The target is a bacterial peptidyl-prolyl cis-trans isomerase.

Target sequence: MQIVKDGDFLTVEYVGTIASGEIFENTDDSGPLAFQVGQGMVLPAFEQALIGLAQGETITAAIAPEDAYGEKRDELIQTIGRQAMGTNAAPKPGMIFGMTIEHKGEQQQVPAMVIAVDGDQVTVDFNHPLAGQTLTYTITVTTIRQQPDATEGLKPTGCKGCGG

Starting nanobody, numbered sequentially along the chain: QVQLVESGGGLVQAGDSLRVSCAGSGFAFRRYGIGWFRQAPGKEREFVASISRRFYLKYADSVRGRFTISRDNAESMMYLQMNSLKPEDTAVYYCAASSNRYNVNPTPDDFDYWGQGTQVTVSS

Predicted starting complex, target first:
Amino acid sequence: MQIVKDGDFLTVEYVGTIASGEIFENTDDSGPLAFQVGQGMVLPAFEQALIGLAQGETITAAIAPEDAYGEKRDELIQTIGRQAMGTNAAPKPGMIFGMTIEHKGEQQQVPAMVIAVDGDQVTVDFNHPLAGQTLTYTITVTTIRQQPDATEGLKPTGCKGCGG
Amino acid sequence: QVQLVESGGGLVQAGDSLRVSCAGSGFAFRRYGIGWFRQAPGKEREFVASISRRFYLKYADSVRGRFTISRDNAESMMYLQMNSLKPEDTAVYYCAASSNRYNVNPTPDDFDYWGQGTQVTVSS
């Protein structure tokens, strides 16, 4: 019986949900996730939940915010002038702007969700959309291999942003 | 039937600002990554900016800091605010949608649907 160990090459299928029941990730939409255990390619807690599972096994793992995208930080909710969003932007609650900010002398592009508009004052939220959420993953190990599949290389099968 | 319709293009002078809009219909707009491309006469279509359904952002280096992409999922609208325009920004601007929901790649091949384009001309 082959089980998941550090260094193995896995293919998994999963669904990620938050407490509201909302699905935030689903490999039915994105295709199976392929990665090597121990290489930092996914969230550590996601990976640790799989250690010792056999091919075909399913586990449900809850990952607390501190092991995922962190807690929401109130200082990342800011009120700014409308002009910071561009001329005639007409911000409304629920809109997302790809704002350029300066941090330590470097420009960064960060998403900002409009929370409220009061005249020329706009309240925006710079937190990650999943900040403060416990992430519940239901994960099935579909294959376990000790070496990569040719199609699982960086070019054909790499997954960006999955699981962390 | 899926449609993307750009509007708001026009003639402006260098240093001016302009906002172009994209209206989406016939698909679940919120489930798509949305992006802008542009094509100047005699050149290949080049990436300008994108925002994925999970709000991951990409900007071409040539527009970083001057252009701001935004999306309004409730109205199925996307916008590109273009500030400090230069003659080099003259092009037809295309709105595009991608089913890749995580990380929209800055290449035309990643996009499934395209608008007809809107002309932006920046005079010196």

All structures and binding changes here are computed predictions, not measurements.

## Trial 1: I51P/R101G

With I51P/R101G, the binder is predicted to hold the target far less firmly than the starting design, which remains the running best. Originally, I51 in CDR2 rests against target I96, while R101 in CDR3 only grazes the target. The variant has no reliable pose to inspect. Proline may distort the strand leading into CDR2, but neither swap is tested alone.

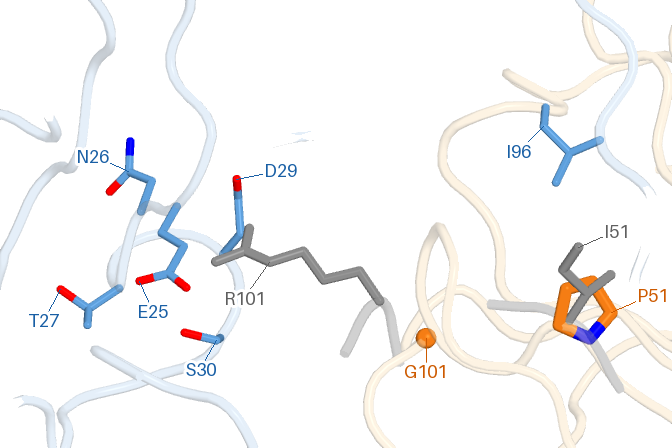
I51P/R101G laid onto the earlier pose, with old side chains gray, new ones orange, and target residues, including E25, S30 and I96, blue. Dashes in these pictures mark polar contacts in a single prediction; a bond that most other predictions lack is treated as absent in the text.

## Trial 2: F55N/N100S

According to the prediction, F55N/N100S makes the binder about as good at holding the target as before. In CDR2, asparagine keeps F55's contacts with target I96 and P111 but gives up M113 and P129, which suggests those are dispensable. Binder position 100 makes no lasting contact either way.

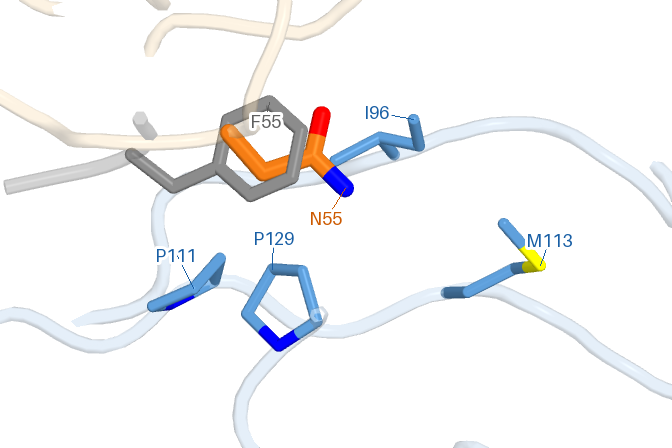
F55N beside target I96, P111, M113 and P129.

## Trial 3: F55L/Y59W

The F55L/Y59W variant's predicted affinity is lower than that of the running best. L55 keeps most of the phenylalanine's packing. Y59, also in CDR2, hydrogen-bonds to the backbone of target G98; tryptophan lies against G98 and Q109 but lacks the hydroxyl and loses that bond. This is the likelier cause, and a new salt bridge from binder R30 to target E22 does not compensate.

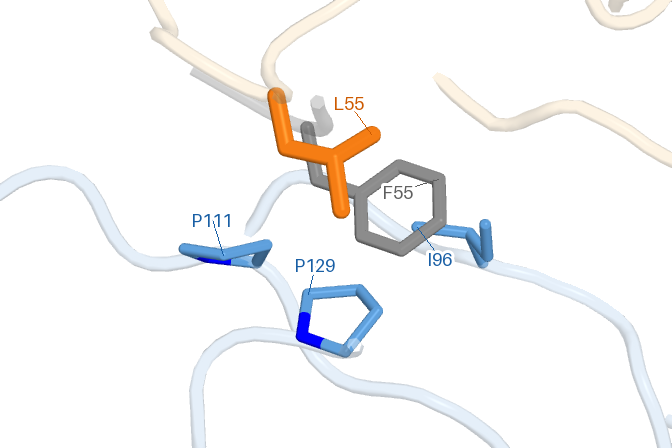
F55L near target I96, P111 and P129, with the old binder laid onto the new pose.

## Trial 4: L57M/R101V

Carrying L57M/R101V, the binder is impaired in modelled binding. M57 in CDR2 meets target G98, Q109, V110 and P111, just as leucine does. Binder V101 gains contact with target T157, and binder D110 pairs with target K155. These contacts do not explain the decline, though flexible methionine may fit less snugly.

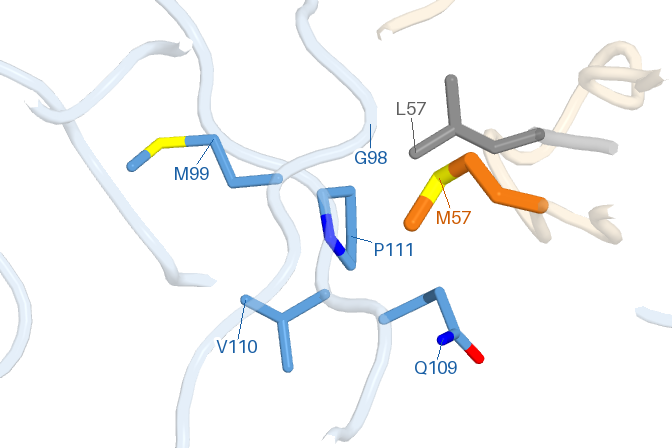
L57M among target G98, Q109, V110 and P111.

## Trial 5: Y56I/L57Y

With Y56I/L57Y, the binder is expected to grip the target much less firmly. No dependable pose emerges. In the running best, Y56 only brushes target H128, whereas L57 nestles between target G98 and Q109 to P111. Tyrosine may be too bulky for that space, although Y56I could contribute.

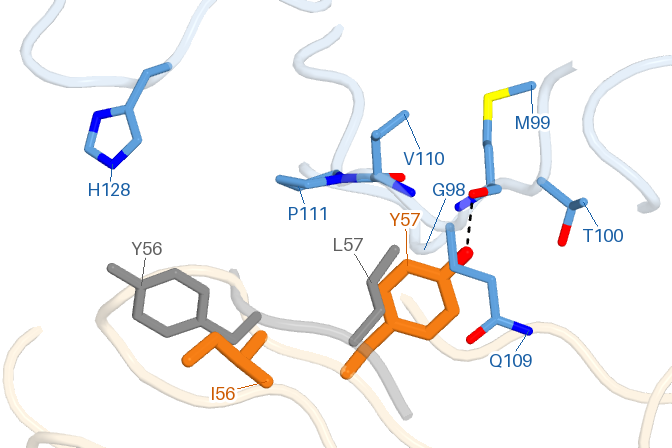
Y56I/L57Y with target G98, Q109, V110, P111 and H128.

## Trial 6: R101I/Y102V

The prediction finds R101I/Y102V neither better nor worse at holding the target. Isoleucine, like arginine, only skims target E25, and valine loses the tyrosine's faint touch on target C162. Neither CDR3 side chain seems to contribute much in this pose.

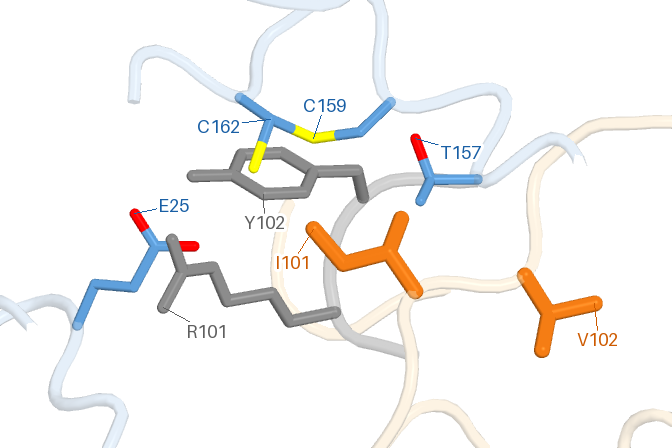
R101I/Y102V near target E25, C159 and C162, with the old binder laid onto the new pose.

## Trial 7: F55Y/Y59W

The computed affinity of F55Y/Y59W falls below that of the running best. Y55 still covers target I96, P111 and P129. W59 again lacks the bond to target G98, and framework R64 lets go of target Q109. Two declines with different residues at binder position 55 point toward the shared Y59W swap.

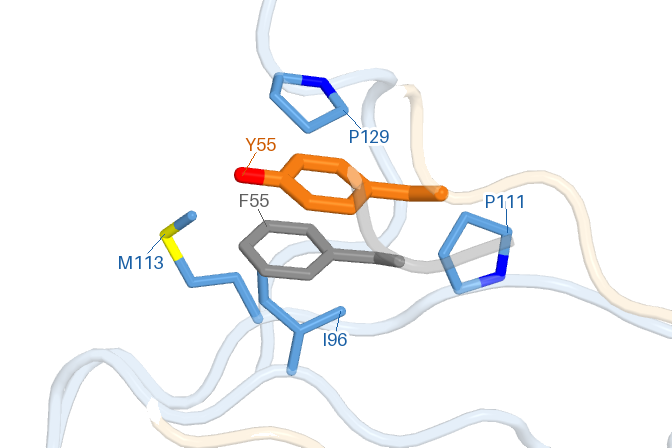
F55Y beside target I96, P111, M113 and P129.

## Trial 8: R101K/Y102K

Carrying R101K/Y102K, the binder is essentially unchanged in predicted binding. Both old side chains barely reach the target, and neither lysine settles against it. The added positive charge apparently finds no partner.

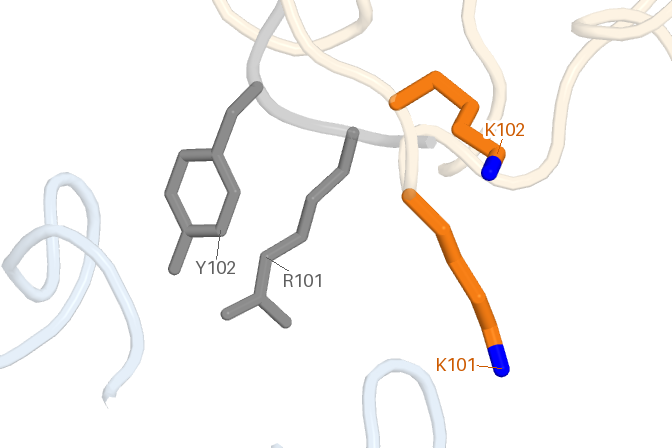
R101K/Y102K with the old binder laid onto the new pose and no target residue near enough to draw.

## Trial 9: I51V/R101P

With I51V/R101P, the modelled binder holds the target about as firmly. The shorter V51 loses target I96, and P101 remains peripheral. The pose shifts, bringing binder R54 into a hydrogen bond with target Y137 and binder S99 against target S30. Either the I51 contact matters little or these gains offset it.

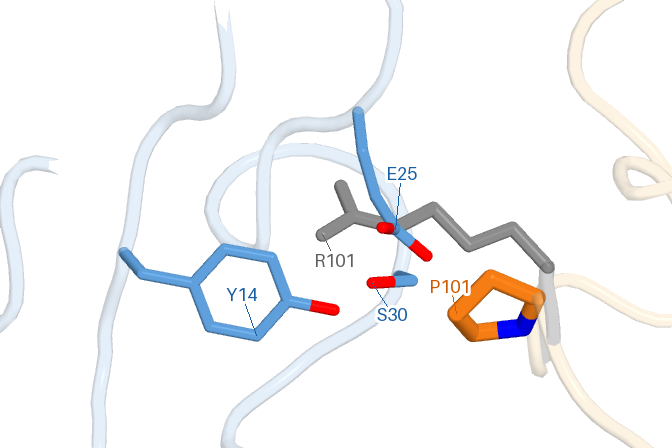
R101P near target Y14, E25 and S30, with the old binder laid onto the new pose.

## Trial 10: Y59L/N103Y

According to the prediction, Y59L/N103Y makes the binder worse at holding the target. Leucine still touches target Q109, but its side chain cannot hydrogen-bond to G98, and binder I51 and R64 also lose packing. Position 103 in CDR3 has no stable contact before or after, so Y59L is the likelier cause.

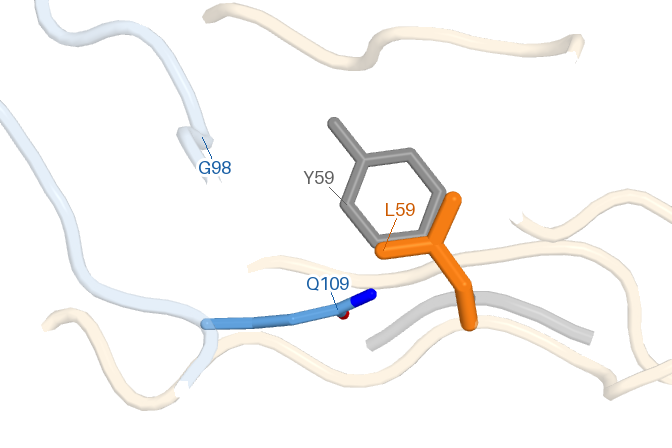
Y59L beside target G98 and Q109.

## Trial 11: R54H/L57Y

The R54H/L57Y variant's predicted affinity is far lower than that of the running best, and its placement is uncertain. Beforehand, R54 in CDR2 only grazes target F24, E25 and P129, while L57 is closely packed. A second large loss with L57Y supports the idea of crowding, without isolating that swap.

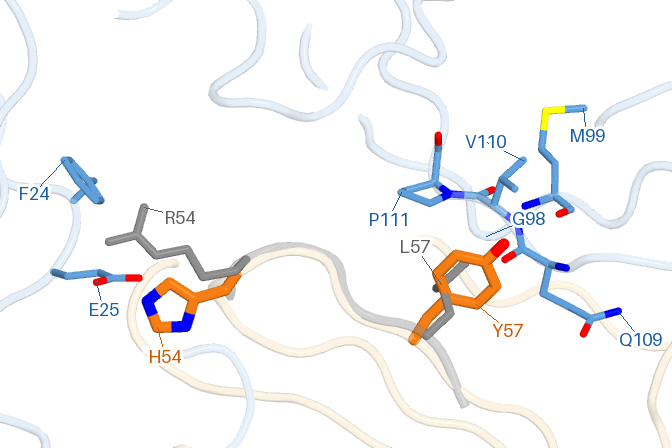
R54H/L57Y laid onto the earlier pose, near target F24, E25, G98 and Q109 to P111.

## Trial 12: Y59L/Y102F

Carrying Y59L/Y102F, the binder is impaired in computed binding. L59 loses the bond to target G98, binder R64 loses its bond to target Q109, and F102 finds no steady partner. A new salt bridge from binder R53 to target E25 is not enough. Every variant lacking Y59 has declined, suggesting that its hydroxyl matters.

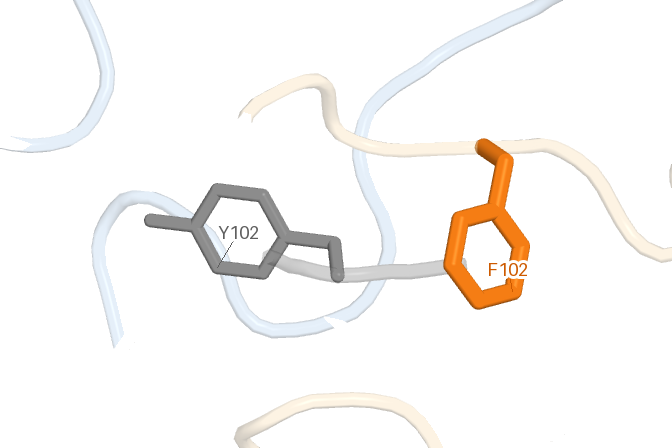
Y102F with the old binder laid onto the new pose and no target residue near enough to draw.

## Trial 13: R101T/N103P

With R101T/N103P, the binder is predicted to hold on about as firmly. T101 keeps only a light touch on target S30, P103 stays out of contact, and binder Y56 picks up target G161. This stretch of CDR3 tolerates even proline, probably because it is so loosely engaged.

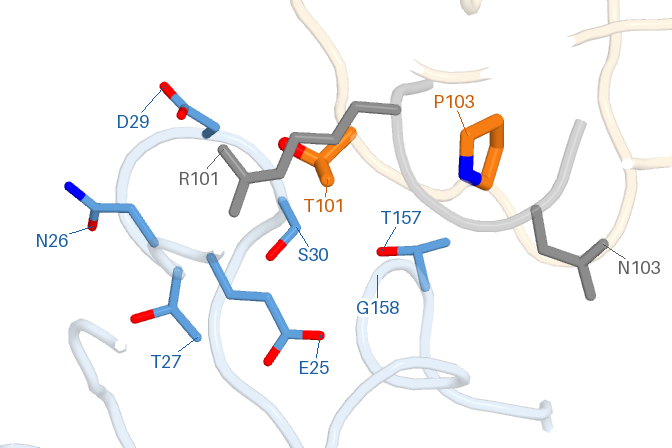
R101T/N103P near target E25, T27, S30 and T157.

## Trial 14: R101Y/Y102L

By the prediction, R101Y/Y102L leaves the binder's hold much the same. The pose shifts, yet Y101 only brushes target Y14, E25 and S30, and L102 makes no lasting contact. Marginal contacts replace marginal contacts, and the starting design is still the running best.

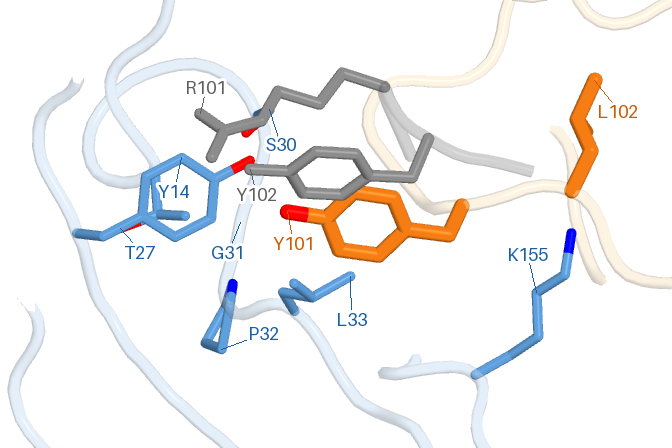
R101Y/Y102L near target Y14, T27 and S30, with the old binder laid onto the new pose.

## Trial 15: L57I/S99G

The L57I/S99G variant's predicted affinity is higher than that of the running best. I57 keeps leucine's target partners, and G99 in CDR3 now just reaches target S30. The pose shifts: R31 in CDR1 meets target E25, binder R53 hydrogen-bonds to target Y14, and binder R54 forms a backbone hydrogen bond with target H128. Some packing on target I96 and binder R64's bond to target Q109 are lost.

Isoleucine's different branching or glycine's flexibility may permit this new seating. Both swaps carry forward into the running best.

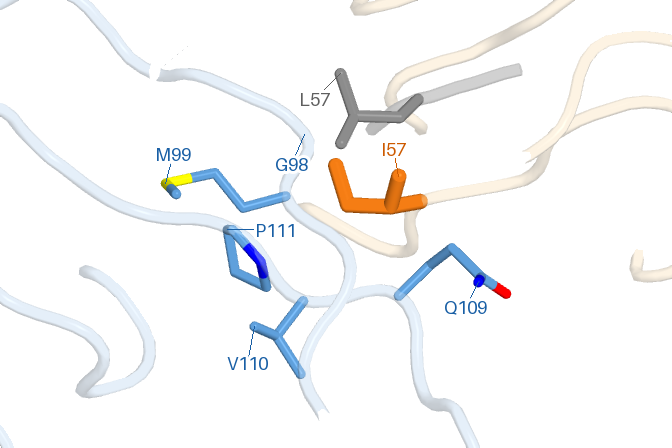
L57I among target G98, Q109, V110 and P111.

## Trial 16: R54L/Y102L

Carrying R54L/Y102L, the binder is improved in predicted binding over the new running best. L54 gives up the salt bridge that R54 now makes with target E25, lying instead against F24 and E25 and keeping the backbone bond to H128. Binder R101 takes over the E25 salt bridge and hydrogen-bonds to target Y14. Binder position 102 merely trades a faint touch on target M41 for one on T157.

Leucine plausibly suits aromatic F24 while freeing E25 for another arginine, though Y102L may share the credit. Both swaps are kept.

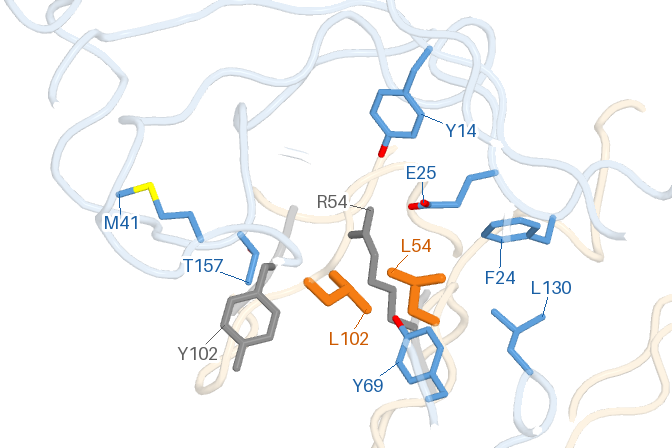
R54L/Y102L with target Y14, F24, E25, M41 and T157.

## What the predictions favor

The best design overall is R54L/L57I/S99G/Y102L, predicted to bind far better than the start, with a confidently modelled interface.

Final sequence: QVQLVESGGGLVQAGDSLRVSCAGSGFAFRRYGIGWFRQAPGKEREFVASISRLFYIKYADSVRGRFTISRDNAESMMYLQMNSLKPEDTAVYYCAASGNRLNVNPTPDDFDYWGQGTQVTVSS

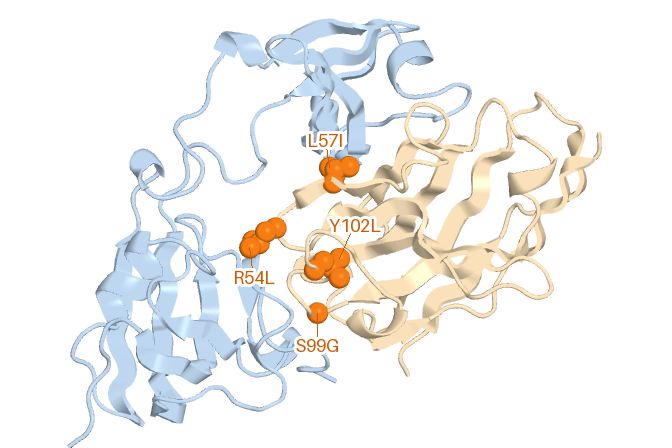
The final complex, with the target pale blue, the binder pale orange and the side chains that differ from the start as orange spheres.

The predictions favor an interface built on CDR2 and the neighboring framework. Binder I69 and R71 pair backbone to backbone with G98 and I96 of a target strand, while binder D72 and E75 form salt bridges with target K92. No swap tests these framework positions.

In CDR2, the predictions favor tyrosine at 59 to bond with target G98, and a branched aliphatic side chain at 57 against target G98 and Q109 to P111. Position 55, over target I96 and P111, appears more forgiving. In the final pose, leucine at 54 covers target F24, while binder arginines 53 and 101 engage target E25 and Y14, even though 101 accepts many residues earlier. Glycine at 99 accompanies the shift toward that pose, and positions 102 and 103 show little preference.

The swaps to avoid, each seen only alongside another, are tyrosine or methionine at 57, tryptophan or leucine at 59, and proline at 51.